# Substitutions in a minibinder against an aspartyl/asparaginyl/proline hydroxylase domain

The binder covers a mostly helical surface of an aspartyl/asparaginyl/proline hydroxylase domain-containing protein from unclassified Verrucomicrobiota, where aromatic and aliphatic side chains lie among charged ones.

Target sequence: MSFLNSNAFTFLYPLEDYWKEIRAEYDAMASSSVKWQEPIHNGKWDVIGFRFLDQDLPENKLRAPITSAICDSIPGIHTYGFSIMKPGCEIHPHVGYSNKVLRGHLGLYSNPHSALKVGEDIRGWKEGEVFVFDDTTLHSAWNRGETTRVILLFDFDKS

Starting binder: QKSRKEQFIQQLISVLQKLEEEIIEIIENNSPDDEEAQIKIKYILERMEPISQFILRLAFKENR

A model of the two together, with the target as the first chain:
């Protein structure tokens, strides 16, 4: 299976334990999102970054202190932020930048018409649930529902 | 030995300790008159306060 579940990574449990606090911080800063700059989507994919390739974005972290504290406690954390797919969003097939990390998603807002495909496996998101996958496997995502899908996305060391 | 909640509180305390170390490093490596350094310290202190309140809530709140 292309997806790993969070019980293989016990240091991720606080994300599931305190997901409502994380979602509340997203709700308070949702208007601060910016369009994702890579041309691998149809213009409906926005982000709020807190850490990107080991570089902190301190003004955003100030607005999400609980999210940042939880993520900063993850061993080997490299990148994390909110990933926002508006209705009709298509993220085209692509591969990630490094085979040294794994990618995790925490569901914050979801609908049954949104999904992620990793290799041959397809799944949606559940609010408060974490899953992990290797993003160097070809993957794509879509939101064909009428509501916005929001997750916390994070990259951490494989080992 | 420690519960999952107690382990998480210890992790949050470690986050605060690292933020404190960042403040000390900024103080040691910059002039007191450096305005950019002052702003960095201010941001770190402002982040520490909600984390401290979260720790108190976890340690002393007894609902669920």
């Amino acid at each position: 299976m292309s997806f790993l579940n969070s019980n293989a990574f016990t240091f991720l449990y606080p994300l599931e334990d305190y997901w409502k606090e994380i979602r509340a911080e997203y709700d308070a800063m949702a208007s601060s999102s910016v369009k994702w700059q890579e041309p691998i989507h149809n213009g409906k994919w926005d982000v709020i970054g807190f850490r990107f390739l080991d570089q902190d974005l301190p003004e955003n972290k100030l607005r999400a202190p609980i999210t940042s504290a939880i993520c900063d406690s993850i061993p080997g954390i490299h990148t994390y932020g909110f990933s926002i797919m508006k209705p009709g969003c298509e993220i085209h097939p692509h591969v990630g930048y490094s085979n040294k990390v794994l990618r995790g998603h925490l569901g914050l807002y979801s609908n049954p018409h949104s999904a992620l495909k990793v290799g041959e496996d397809i799944r949606g998101w559940k609010e408060g649930e974490v899953f992990v996958f290797d993003d160097t496997t070809l993957h794509s995502a879509w939101n064909r529902g009428e509501t916005t899908r929001v997750i916390l996305l994070f990259d951490f060391d494989k080992s | 030995q420690k519960s999952r909640k107690e382990q998480f509180i210890q992790q949050l305390i470690s986050v605060l300790q690292k933020l404190e170390e960042e403040i000390i490093e900024i103080i040691e490596n910059n002039s007191p008159d450096d305005e950019e350094a002052q702003i960095k310290i201010k941001y770190i202190l402002e982040r520490m306060e909600p984390i401290s309140q979260f720790i108190l809530r976890l340690a002393f709140k007894e609902n669920r």

The binder's first helix rests on the target's Tyr13, Pro14, Tyr18, Ala69, Ile70 and Ser73. Its second runs from target Glu59, Lys61 and Leu62 past Pro65 and Ile66 to Tyr18. All structures and outcomes here are computed, not measured. Each variant is built on and compared with the parent sequence, the best binder so far.

1. E46F+F54Y alters binder Glu46, which grazes target Leu62, and Phe54, which packs against target Tyr18 and Ile66. The calculation strongly disfavors the pair. No reliable binding mode emerges; a hydroxyl may suit the nonpolar site around position 54 poorly, though either substitution could be responsible.

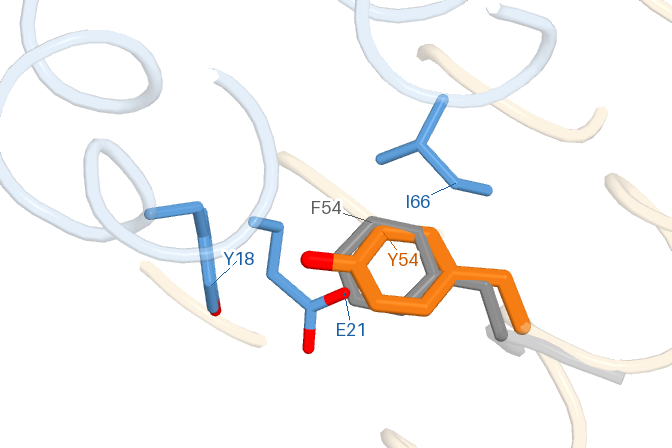
F54Y beside target Tyr18, Glu21 and Ile66, with the old side chain gray, the new one orange and target residues blue. These views use one predicted model apiece and draw its polar contacts as dashes; the text follows the consensus of the predictions, so the two can differ.

2. R4Q+R47Q replaces binder Arg4, which touches target Tyr13 and forms a salt bridge with Asp17, and Arg47, which lies against target Leu62 and the like-charged Lys61. The variant is predicted to bind more weakly. The binder shifts, Gln4 only brushes target Pro14, and Gln47 has no lasting partner. Losing the salt bridge and packing probably outweighs any relief of repulsion.

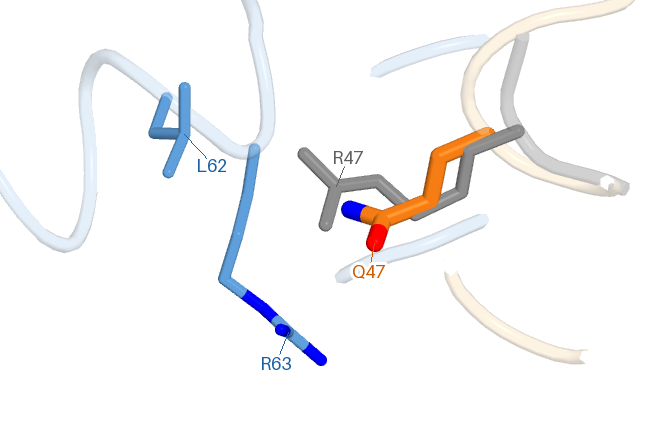
R47Q near target Leu62 and Arg63, with the parent superimposed on the new pose.

3. F8L+E28K changes binder Phe8, nestled among target Pro14, Tyr18 and Ile70, and Glu28, which lies outside the interface. The predicted effect is negative. Lys28 stays uninvolved and Leu8 no longer reaches target Ile70, suggesting that leucine underfills this hollow.

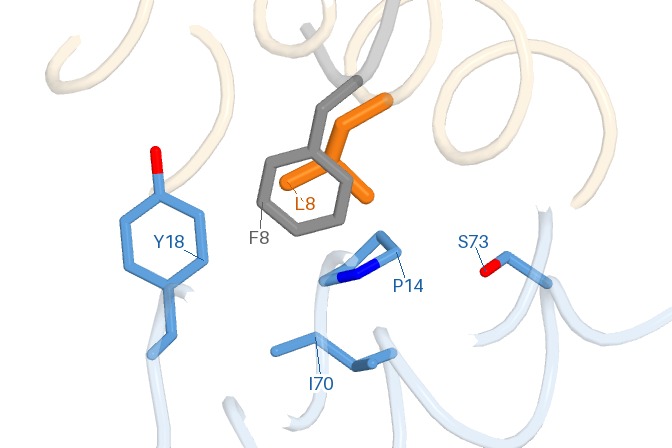
F8L among target Pro14, Tyr18, Ile70 and Ser73.

4. In Y43F+I44L, binder Tyr43 starts against target Glu59 and Leu62, while Ile44 has no regular partner. Predicted binding is essentially unchanged, and the parent stays. Phe43 keeps the same neighbors and Leu44 adds none, so the hydroxyl appears dispensable.

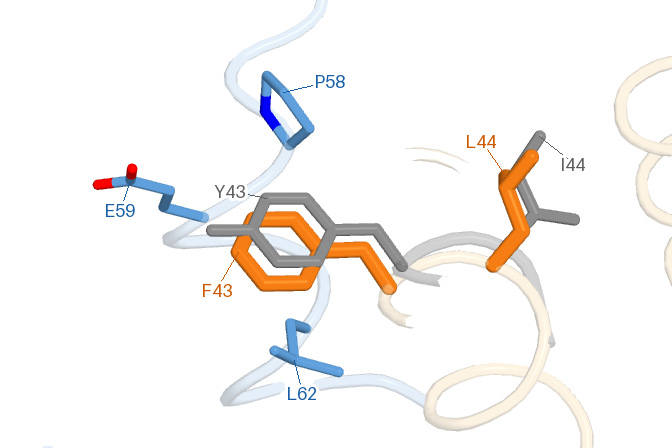
Y43F+I44L near target Pro58, Glu59 and Leu62.

5. F8L+F54L exchanges both binder phenylalanines that flank target Tyr18. It is predicted to destabilize the complex severely. The binder finds no dependable placement, plausibly because two neighboring hydrophobic contacts shrink at once.

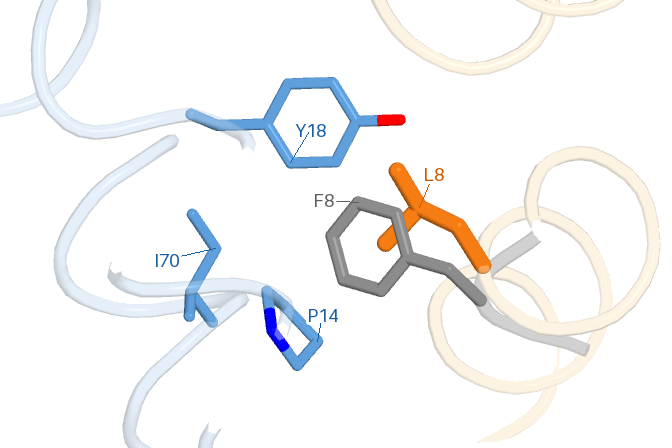
F8L modelled on the parent's pose, near target Pro14, Tyr18 and Ile70.

6. R4Y+R47L revisits the binder arginines beside target Asp17 and Lys61. The calculation disfavors it. In a shifted pose, Tyr4 touches target Pro14 and hydrogen-bonds to Asp17, Leu47 is disengaged, and binder Phe8 leaves target Tyr18. A neutral hydrogen bond may not make up for the lost charge pair and packing.

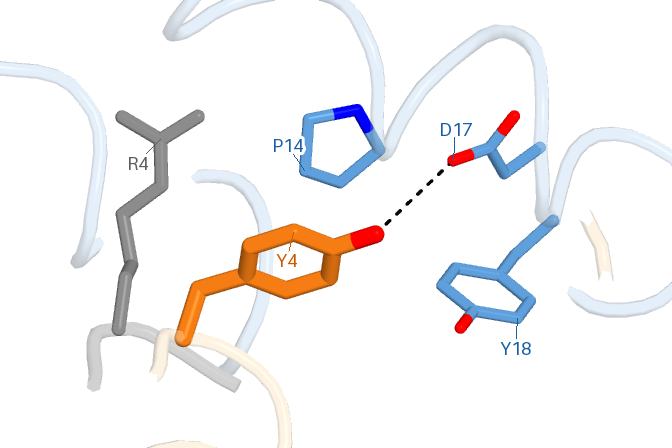
R4Y near target Pro14, Asp17 and Tyr18, with the parent superimposed on the new pose.

7. Y43R+F54W replaces the binder rings resting on target Glu59 and Leu62, and on Tyr18 and Ile66, respectively. This is predicted to weaken binding. Trp54 additionally reaches target Ile70, but Arg43 merely skims the surface and binder Arg47 loses its packing. Loosening at that end may cancel any benefit of the larger ring.

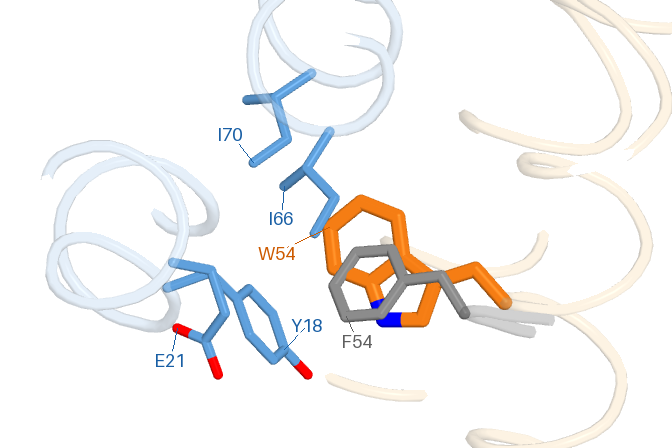
F54W among target Tyr18, Glu21, Ile66 and Ile70.

8. F8L+P50L pairs leucine in the target's Pro14 hollow with replacement of binder Pro50, which sits on target Pro65. The predicted effect is strongly negative. No convincing complex forms, so contacts cannot explain why this fares so badly, although F8L is already suspect.

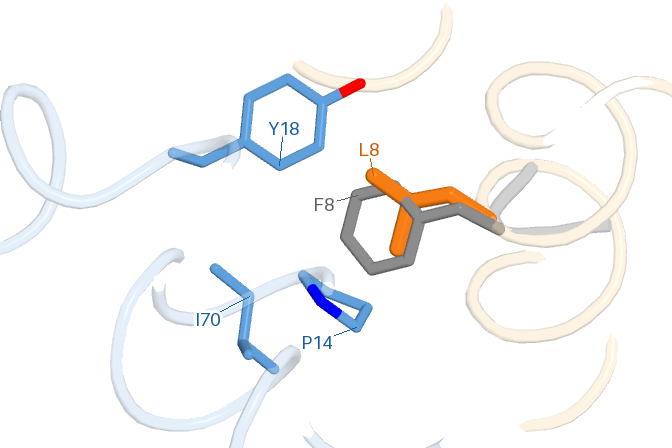
F8L placed on the parent's pose, beside target Pro14, Tyr18 and Ile70.

9. E46R+R47Y changes binder Glu46, at the edge of target Leu62, and Arg47, beside target Lys61. The variant is predicted to bind more tightly and becomes the parent sequence. Arg46 packs on target Leu62. Tyr47 lies against target Lys61, Pro65 and Ser68, hydrogen-bonding to Asp72 and the backbone of Ser68 and Ala69. Glutamine and leucine also removed the charge at 47, so these new interactions are the likelier explanation, though Arg46 may contribute.

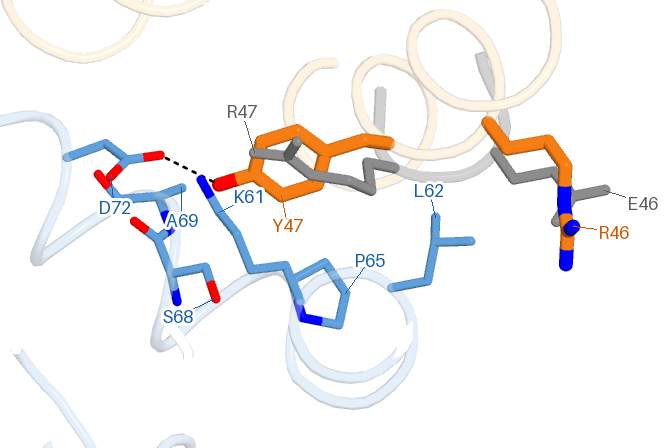
E46R+R47Y with target Lys61, Leu62, Pro65, Ser68, Ala69 and Asp72.

10. R57A+L58W alters binder Arg57, now salt-bridged to target Glu21, and Leu58, which touches target Tyr18. It is heavily disfavored by the calculation. The pose becomes uncertain; the missing charge pair, crowding by tryptophan, or both could be to blame.

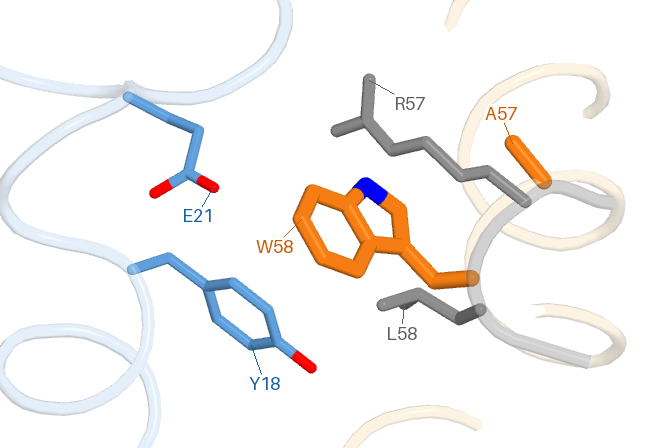
R57A+L58W near target Tyr18 and Glu21.

11. E20Q+Y43F neutralizes binder Glu20, away from the interface, and removes the hydroxyl from Tyr43, which covers target Pro58, Glu59 and Leu62. The predicted effect is positive, and both substitutions carry forward. Phe43 retains those neighbors and Gln20 gains none, so the contacts do not account for the improvement.

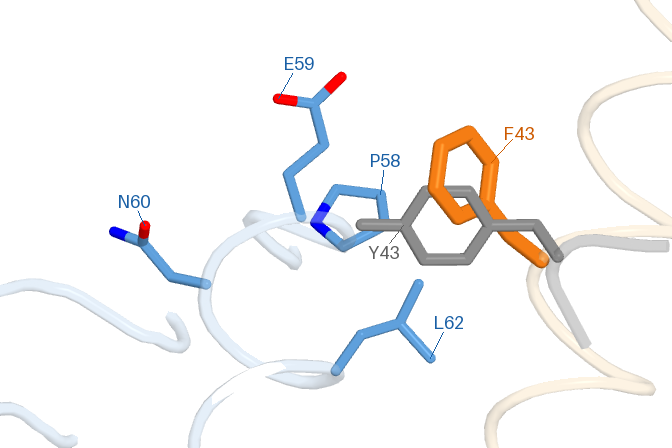
Y43F beside target Pro58, Glu59, Asn60 and Leu62.

12. F8L+F54L returns on the updated parent, where both binder rings touch target Tyr18 and Ile70. Binding is predicted to be far weaker. Again no trustworthy pose appears, suggesting that gains elsewhere cannot replace this aromatic pair.

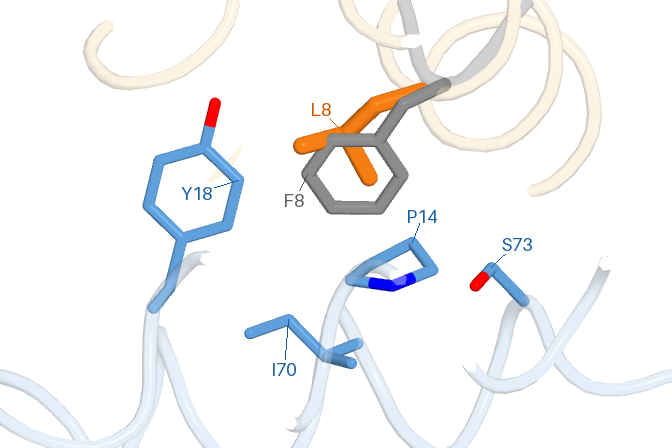
F8L overlaid on the parent's pose, with target Pro14, Tyr18, Ile70 and Ser73.

13. P50L+L58V changes binder Pro50, on target Pro65, and Leu58, on target Tyr18. The pair is predicted to stabilize the complex and joins the parent sequence. Each new residue keeps the same partner. Removing a proline may regularize the binder's helix, though valine's share is unknown. Leu50 is evidently tolerated here, with Phe8 intact, unlike in variant 8.

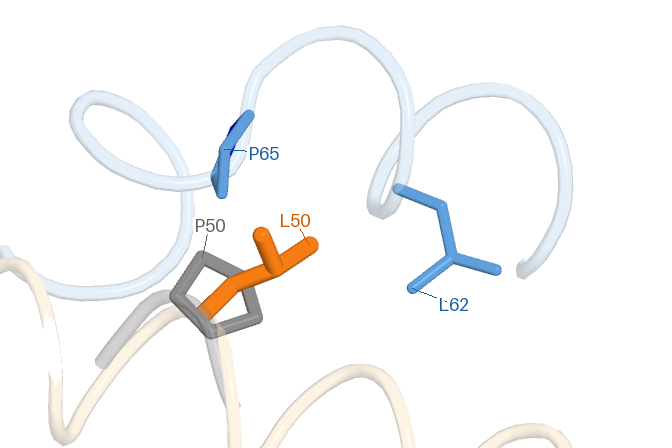
P50L next to target Leu62 and Pro65.

14. Q11M+K61E replaces binder Gln11, in slight contact with target Phe11 and Ser73, and the binder's own Lys61, a loop residue skirting target Tyr18 and Glu21. The calculation favors the variant, and it is carried forward. Met11 packs against target Phe11 and Ser73, while Glu61 packs on and hydrogen-bonds to target Tyr18. Binder Arg64 also settles onto target Tyr18 and pairs with Glu21. Both nonpolar packing and a better-anchored tail probably help.

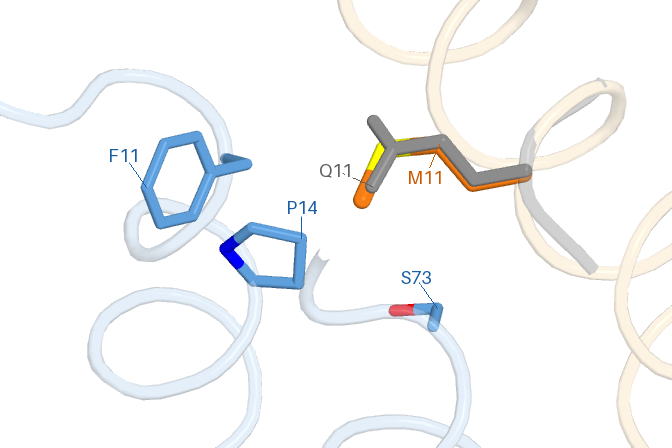
Q11M among target Phe11, Pro14 and Ser73.

15. F54Y+R64E changes binder Phe54, against target Tyr18, Ile66 and Ile70, and Arg64, which engages target Tyr18, Glu21 and the Asp17 backbone. It is predicted to weaken binding. Tyr54 keeps only target Ile66, and Glu64 disengages. The hydroxyl may displace the ring, while acidic target residues likely repel the glutamate.

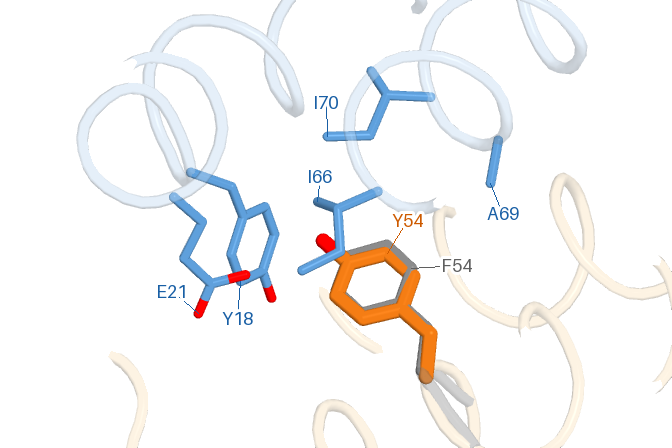
F54Y near target Tyr18, Glu21, Ile66, Ala69 and Ile70.

16. Y47L+R64Y replaces binder Tyr47, hydrogen-bonded to target Ser68, Ala69 and Asp72, and Arg64, paired with target Glu21. A large loss of binding is predicted. Leu47 touches only target Leu62; Tyr64 packs on target Asp17 and Tyr18 and hydrogen-bonds to Asp17, but cannot form a salt bridge. Giving up both polar anchors is the likely cause.

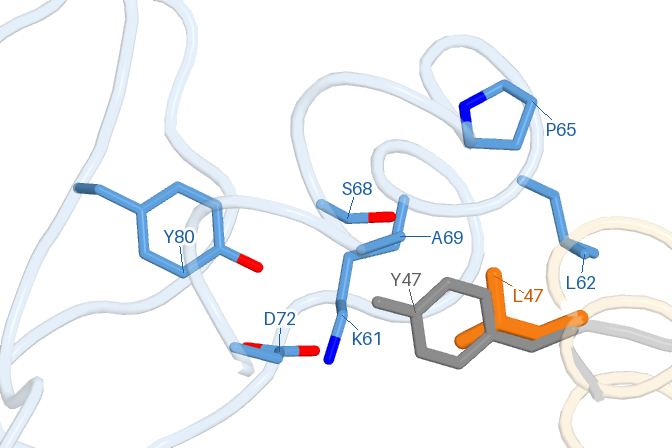
Y47L with target Lys61, Leu62, Pro65, Ser68, Ala69, Asp72 and Tyr80.

17. F54H+R57L alters binder Phe54, in the target's Tyr18, Ile66 and Ile70 patch, and Arg57, another partner of target Glu21. The variant is predicted to destabilize the complex. His54 retains only target Ile66, and Leu57 makes no persistent contact. A smaller, polar ring and a missing salt bridge may both contribute.

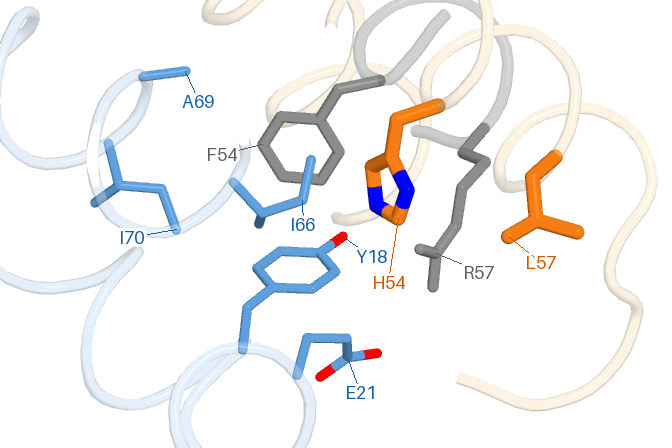
F54H+R57L near target Tyr18, Glu21, Ile66, Ala69 and Ile70.

The best design is variant 14, which accumulates Q11M+E20Q+Y43F+E46R+R47Y+P50L+L58V+K61E. It has a confidently modelled interface and is predicted to bind far more tightly than the starting binder.

Final binder: QKSRKEQFIQMLISVLQKLQEEIIEIIENNSPDDEEAQIKIKFILRYMELISQFILRVAFEENR

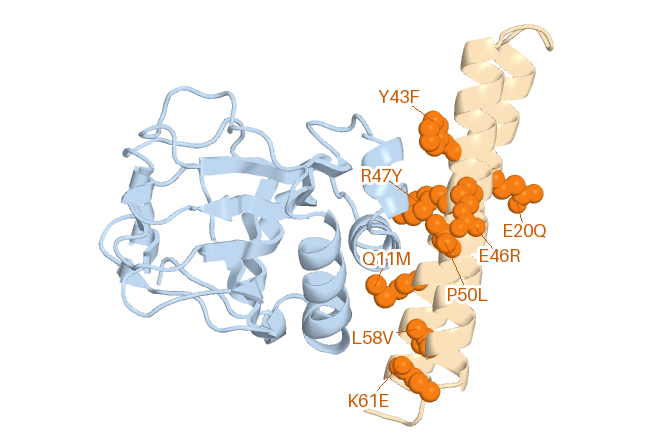
The final complex, with the target pale blue, the binder pale orange and substituted side chains as orange spheres.

Since substitutions came in pairs, preferences at single positions are inferences. The predictions favor phenylalanines at binder positions 8 and 54, covering the target's hydrophobic patch around Tyr18 and Ile70. They favor tyrosine at 47, whose ring packs while its hydroxyl can reach target Asp72 and the nearby backbone. Arginines at binder positions 4, 57 and 64 complement target Asp17 and Glu21.

Around these anchors, the favored binder has methionine at 11 against target Phe11, an aromatic ring at 43 and arginine at 46 over target Leu62, leucine at 50 on target Pro65, and valine at 58 and glutamate at 61 beside target Tyr18. The calculations argue against leucine at 8, smaller or more polar replacements at 54, leucine or glutamine at 47, bulk at 58 combined with loss of Arg57, and removing the positive charges that face the target's acidic residues.